User: The target is the KEOPS complex Pcc1-like subunit from Methanosalsum.

Target sequence: MELTSRSIFEISDNSIARYIYDTLLPEIETPVSDRSNVMLFLEDNTLIMTVQSSDIISMRSALNTWLRLIAISYEIFNKLEADSALEI

Starting nanobody, numbered sequentially: QVQLVESGGGLVQAGDSLRLSCAASGRTSDTYAWGWFRQAPGKERERVASIILIGGRTDYADSVKGRFTISRDNAKRTLYLQMNTLKPEDTAVYYCAAYEVGEDSYWGQGTQVTVSS

Predicted complex (target, then binder):
Amino acid sequence: MELTSRSIFEISDNSIARYIYDTLLPEIETPVSDRSNVMLFLEDNTLIMTVQSSDIISMRSALNTWLRLIAISYEIFNKLEADSALEI
Amino acid sequence: QVQLVESGGGLVQAGDSLRLSCAASGRTSDTYAWGWFRQAPGKERERVASIILIGGRTDYADSVKGRFTISRDNAKRTLYLQMNTLKPEDTAVYYCAAYEVGEDSYWGQGTQVTVSS
């Protein structure tokens, strides 16, 4: 039986949401595993990741990989923006 | 902890090219992005270019798009900024920065670029 997960991220800054989406979409659309399918959607400032997998082990692996990359991208973009915004 | 040293700055004429280098040394940690920033006297610091290691995505300020190229040589642990078709408004101190998860960013000392008309 195929498993499906849906992860929803409400990101207050639309530019950060756009950054994460633009950064990760090419990686997701380049398949690395035949046992899972990962999709990423952006609607305004809402980032949605859907994972379909053949089993729970593949689901955990996909979630661990991609949730970590979302978190890294979020932190890094916030730091880059903060340094650019510090014109003082 | 990462230590950054910029080089390659100098005085050039409008239309010239320069390549800036940023050598990274020290203890390797979770560095996920690199950036070049610049600050001219009396102006706010601005991001010129950035590269994130996830997917190798690069971003540029509108003022330098098509003229500047950021790149990285992983083997040499060196970040580059190729600056073509330089203009007097590119005159600034250029800084490189490294970004880690969970840590403050690391910055180089800066290298002066002066473009005369």

All structures and outcomes here are computed predictions, not assay results.

Round one is T31I/E103A. The binder's T31, in CDR1, has no steady contact, while the backbone of E103, in CDR3, hydrogen-bonds to target K79. How does the variant compare with the start?

Advisor: It is predicted to bind more tightly and becomes the running best. I31 makes no steady contact, and A103 keeps the backbone bond, so the glutamate side chain seems dispensable. In CDR2, I52 shifts from target Y19 to F77, and D59 gains packing and a hydrogen bond with Y19. Neither substitution can be credited alone.

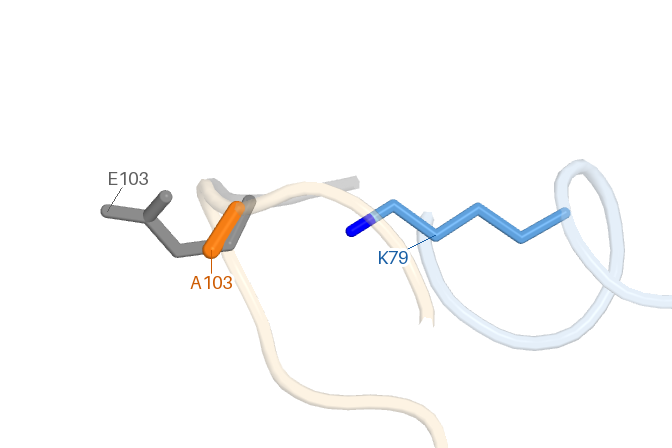
E103A beside target K79, with the old side chain gray, the new one orange and the target blue. Throughout, dashed lines are the polar contacts of just the one model drawn; the text goes by what most predictions agree on, which may be fewer bonds.

User: Binder R57 touches target Y19 and T23 and forms a salt bridge with D22, D59 bonds to Y19, and G102's backbone bonds to E75. Does R57H/D59M/G102R strengthen binding?

Advisor: No, predicted binding weakens. H57 rests against target D22 and T23, M59 meets Y19 and F77, and R102 grazes K79. Losing the salt bridge and both hydrogen bonds probably outweighs gains elsewhere.

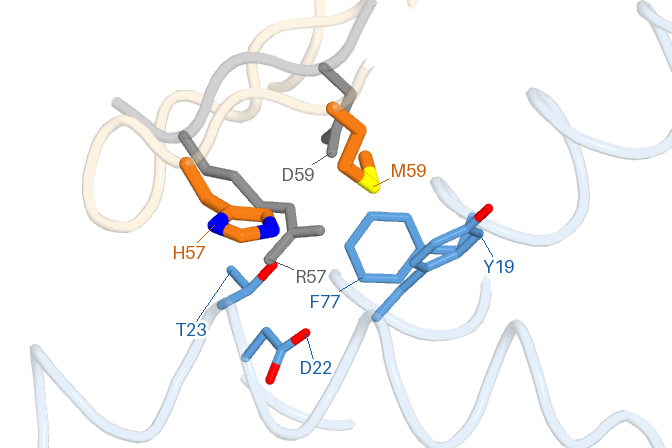
R57H/D59M with target Y19, D22, T23 and F77.

User: In CDR3, Y99 lies against target K79, L80 and D83, hydrogen-bonding to D83, while G102 and A103 make backbone bonds. Is Y99K/G102E/A103M stronger or weaker?

Advisor: Much weaker in the prediction, with no reliable placement. Lysine near target K79 and glutamate near E75 may bring like charges together.

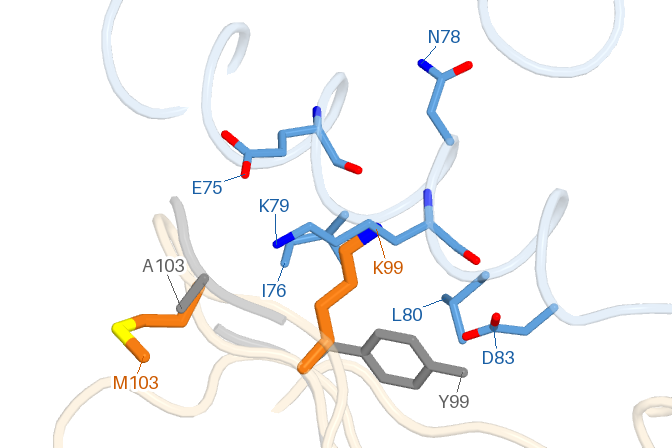
Y99K/A103M laid onto the earlier pose, near target E75, K79 and D83.

User: I52L/R57H/A103L changes the residues touching target F77, pairing with D22 and bonding to K79, respectively. How does it compare with the running best?

Advisor: It is expected to bind far more weakly, and its contacts are uncertain. Leucine branches differently from isoleucine and may fit poorly, while histidine may offer little in place of the salt bridge.

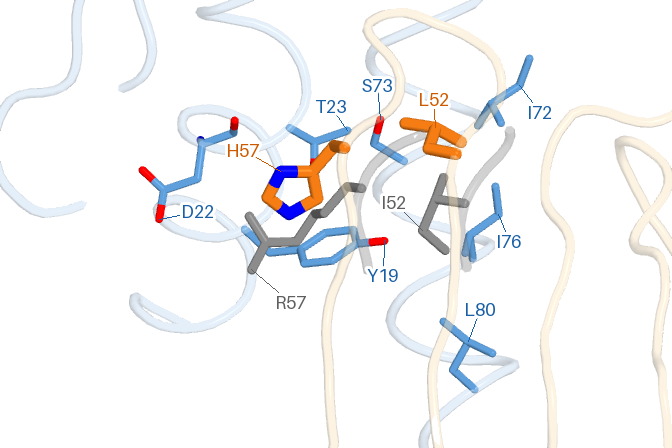
R57H/I52L near target Y19, D22, T23 and I76.

User: A33, in CDR1, brushes target I76 and L80, and I52 touches F77. Does A33I/I52A tighten the hold?

Advisor: No, predicted binding falls sharply, with no dependable pose. Isoleucine may crowd position 33, and alanine may leave a gap at 52.

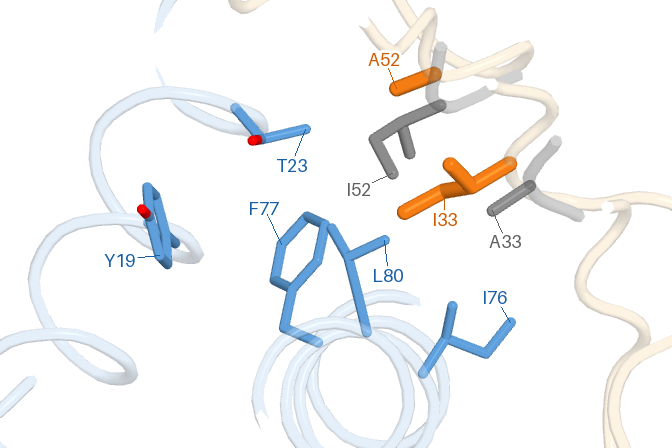
A33I/I52A near target I76, F77 and L80.

User: Binder Y32 covers target I72 and I76, I52 meets F77, and G55, in CDR2, just reaches E27. Stronger or weaker with Y32L/I52Y/G55H?

Advisor: Far weaker, as modelled, and the arrangement is unresolved. Removing a ring from CDR1 while adding two to CDR2 could spoil the fit.

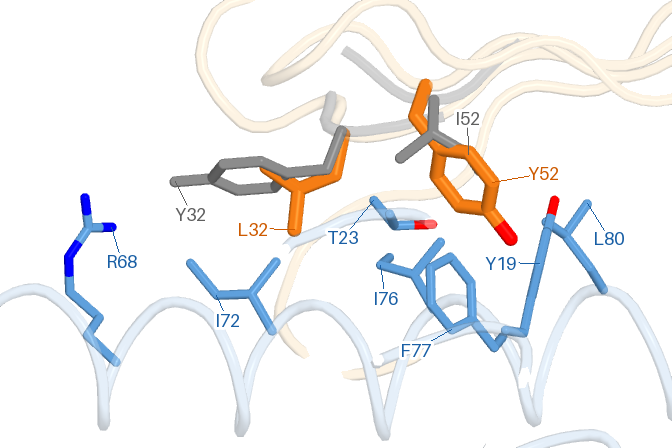
I52Y/Y32L overlaid on the earlier pose, near target I72, I76 and F77.

User: Y32N/R57D/Y99V replaces the tyrosines against target I72 and L80, and the arginine paired with D22. How does it fare?

Advisor: It is computed to bind much more weakly, without a trustworthy pose. Both rings are gone, and D57 may repel target D22.

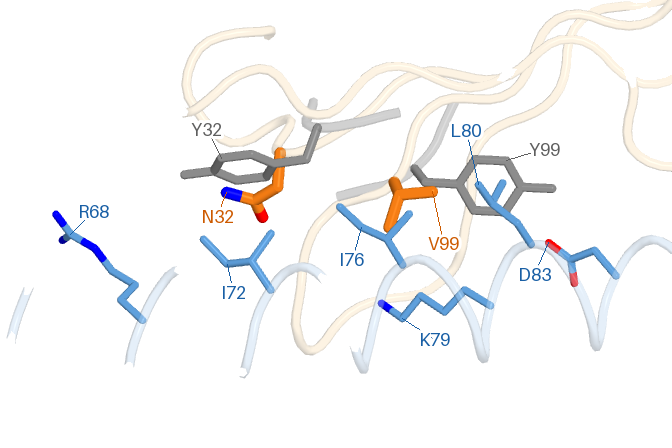
Y99V/Y32N near target I72, I76, L80 and D83.

User: Binder A33 skims target I76 and L80, G55 skims E27, and Y99 bonds to D83. Does A33L/G55D/Y99H help?

Advisor: No, predicted binding is far weaker, and no contacts can be assigned. Possible causes include crowding at 33, repulsion from target E27 and histidine's shorter reach.

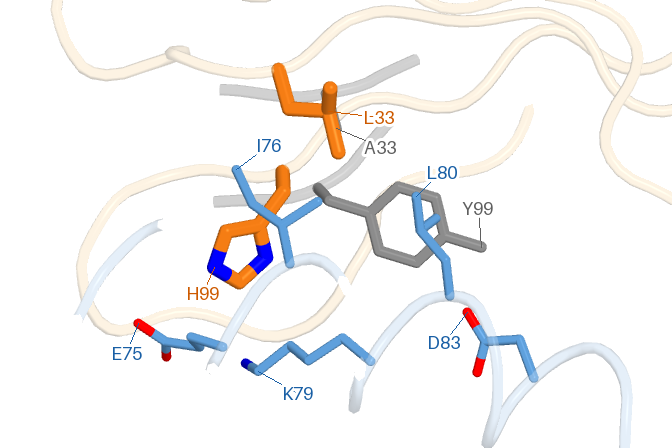
Y99H/A33L near target I76, K79, L80 and D83.

User: Y32L/R57Q/Y99V revisits the residues contacting target I72, D22 and D83, respectively. Stronger or weaker?

Advisor: Much weaker by prediction, again with no settled pose. Position 57 is neutral this time, so suspicion falls on losing the tyrosines, though the salt bridge also goes.

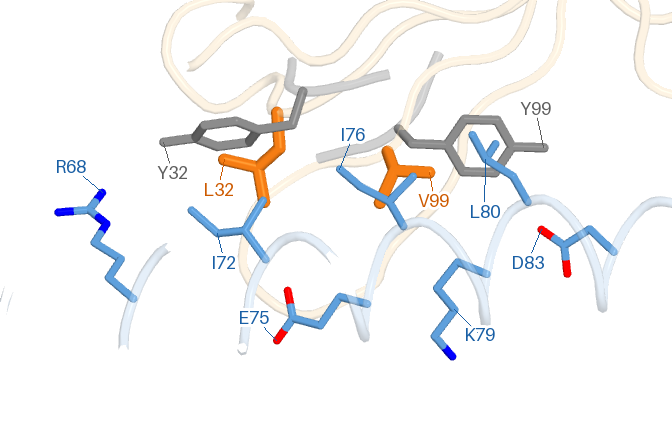
Y99V/Y32L near target I72, I76, K79 and D83.

User: S50, in CDR2, sits against target L80, and G102's backbone bonds to E75. How does S50K/G102L compare?

Advisor: It is predicted to bind far more weakly and cannot be placed confidently. Either small residue may occupy a space too tight for a long side chain.

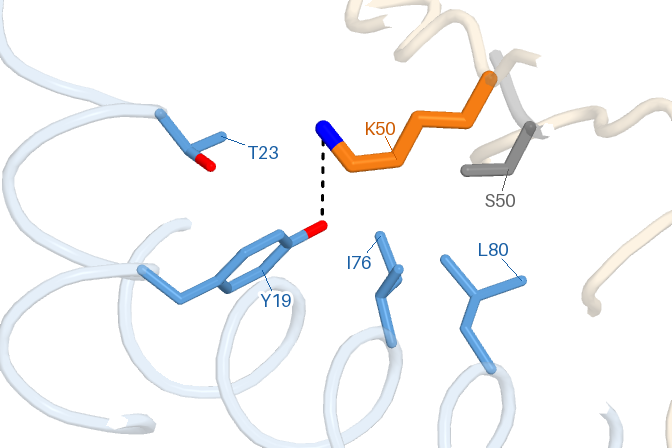
S50K near target Y19, T23, I76 and L80.

User: G55Q/G102S replaces the glycines that brush target E27 and bond to E75. Does it strengthen binding?

Advisor: No, modelled binding drops steeply. Q55 packs against target E27, but S102 loses the E75 bond and only grazes K79. CDR2 contacts also rearrange, losing the bond between binder D59 and target Y19. G102R lost the E75 bond too, suggesting that glycine permits the backbone shape it needs.

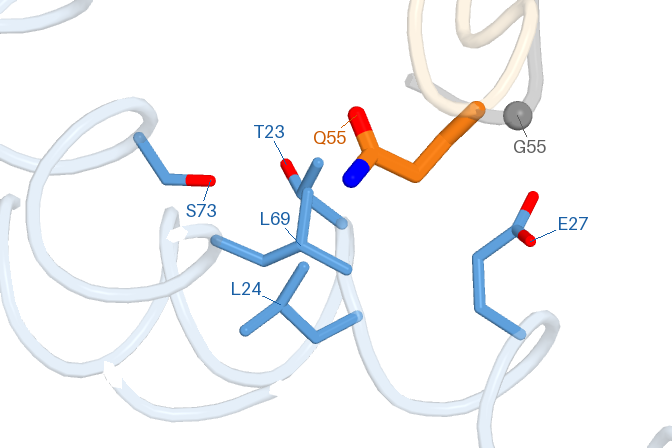
G55Q near target T23, E27 and L69.

User: Binder I52 touches target F77, and V101, in CDR3, nestles against I72, E75 and I76. Is I52V/V101N stronger or weaker?

Advisor: Far weaker, the prediction says, with no clear pose. Polar asparagine probably suits the target's two isoleucines poorly.

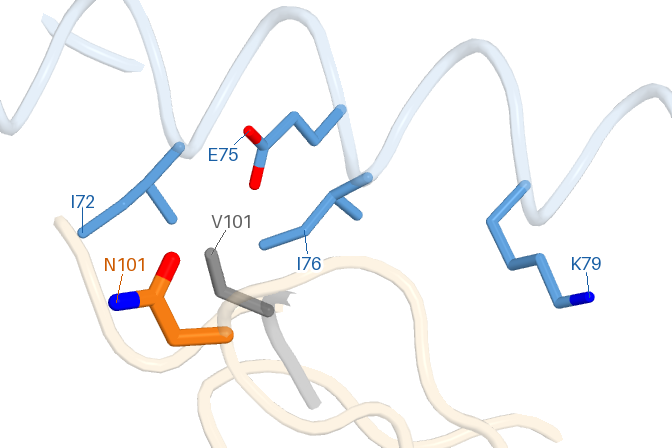
V101N near target I72, E75, I76 and K79.

User: Binder A33 lightly contacts target I76 and L80, I52 meets F77, and Y99 bonds to D83. How does A33P/I52Q/Y99F compare with the running best?

Advisor: It is computed to bind far more weakly, and its position on the target is uncertain. Phenylalanine lacks the hydroxyl for bonding to target D83, glutamine is polar beside F77, and proline may distort CDR1. Any of these could contribute.

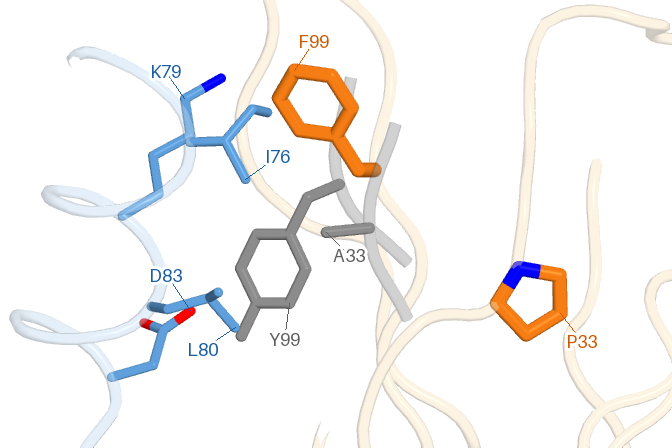
Y99F/A33P laid onto the earlier pose, near target I76, K79, L80 and D83.

User: Binder Y32 covers target I72 and I76, D59 bonds to Y19, and E100's backbone bonds to K79. Does Y32F/D59S/E100I strengthen the hold?

Advisor: No, it is expected to bind much more weakly. With no reliable structure, contacts cannot explain why. The lost hydroxyl, the changed partner for target Y19 or an altered CDR3 shape could each matter.

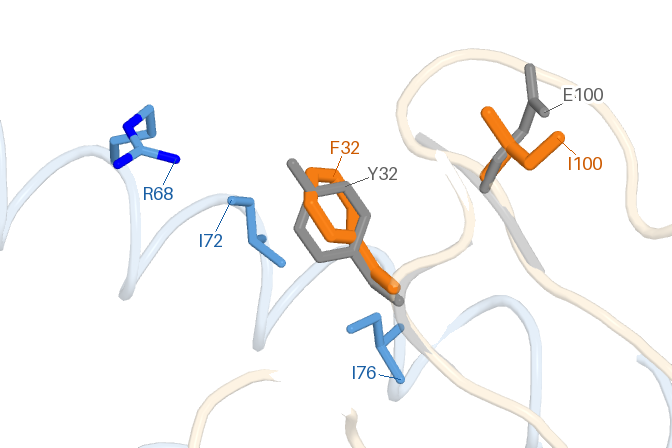
Y32F/E100I near target R68, I72 and I76.

User: In CDR2, I52 touches target F77, R57 pairs with D22, and D59 bonds to Y19. Is I52V/R57Y/D59Q stronger or weaker?

Advisor: Stronger, as predicted, and it becomes the running best. V52 keeps its contact with target F77, Y57 lies across D22, T23 and F77, and Q59 only brushes Y19 and F77. Binder R47, in the framework, gains packing with target L80 and a salt bridge to E81, while binder I54 trades packing against T23 for a backbone bond to it. These gains may more than repay the lost D22 salt bridge, though no substitution is isolated. Since V52 is tolerated here, V101N looks the likelier cause of the loss with I52V/V101N.

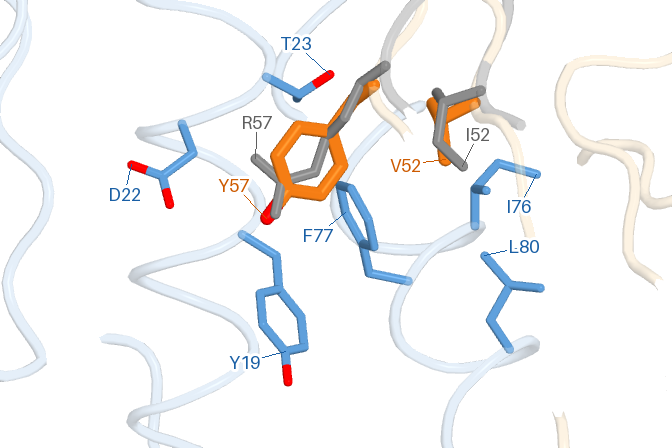
R57Y/I52V near target D22, T23 and F77.

User: Binder Y32 now bonds to target R68 as well as covering I72 and I76, Y99 bonds to D83, and V101 touches I72, E75 and I76. How does Y32S/Y99I/V101I compare with the running best?

Advisor: It is modelled to bind far more weakly. S32 reaches only target I76, and I99 keeps K79 and L80 but loses D83. The backbone bonds of binder I54 and E100 also go. I101 retains valine's contacts, so removing the tyrosines is the likelier cause.

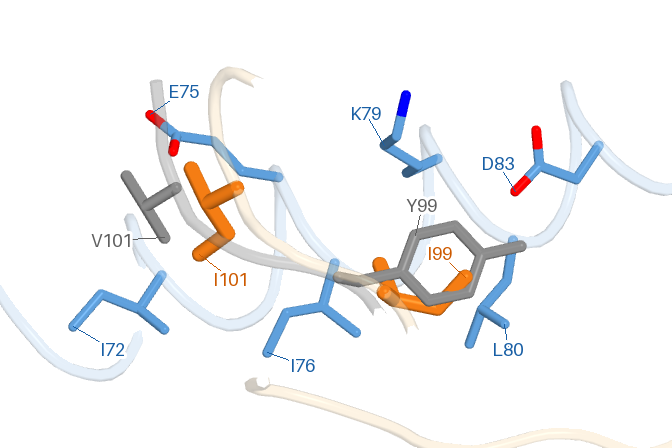
Y99I/V101I near target I72, I76, K79, L80 and D83.

User: Binder Y57 rests on target D22, T23 and F77, its neighbour T58 has no steady contact, and S105, in CDR3, grazes K79 and D83. Does Y57M/T58I/S105P strengthen binding?

Advisor: Yes, predicted binding strengthens, and this becomes the running best. M57 lies against target Y19, T23 and F77, where a flexible, nonpolar chain may fit well beside the two rings. I58 makes no steady contact, P105 just skims target D83, and binder V101 loses its contact with I76. I58 and P105 could act through loop shape, so methionine cannot take sole credit.

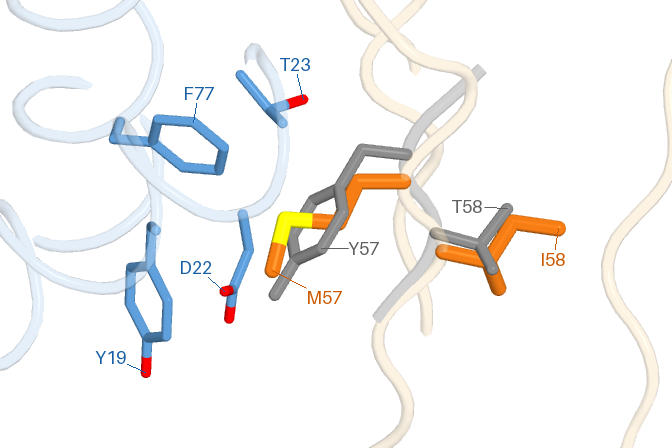
Y57M/T58I near target Y19, D22, T23 and F77.

User: Which design is best overall?

Advisor: That last one, which carries T31I/I52V/R57M/T58I/D59Q/E103A/S105P. It is predicted to bind far more tightly than the start, with a confidently modelled interface.

Final sequence: QVQLVESGGGLVQAGDSLRLSCAASGRTSDIYAWGWFRQAPGKERERVASIVLIGGMIQYADSVKGRFTISRDNAKRTLYLQMNTLKPEDTAVYYCAAYEVGADPYWGQGTQVTVSS

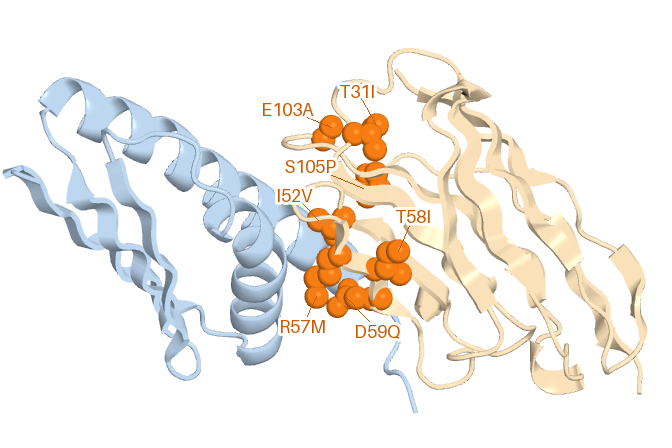
The final complex, with the target pale blue, the binder pale orange and side chains that differ from the start as orange spheres.

User: What does this target want from a binder?

Advisor: The predictions favor nonpolar cover for the target's helical residues I72, I76, F77 and L80, with polar bonds around them. On the binder, that means tyrosines at 32 and 99, which both pack and bond to target R68 and D83, and branched, nonpolar residues at 52, 54 and 101. Methionine or tyrosine suits position 57, where the salt bridge appears optional. CDR3 holds target E75 and K79 through its backbone, apparently helped by glycine at 102, and framework residues F37, R47 and W107 extend the interface along target L80 to S84.

The predictions disfavor replacing either tyrosine or the glycines at 55 and 102, enlarging A33 or S50, and putting a polar residue at 52 or 101. Every round combines substitutions, so each of these preferences remains an inference.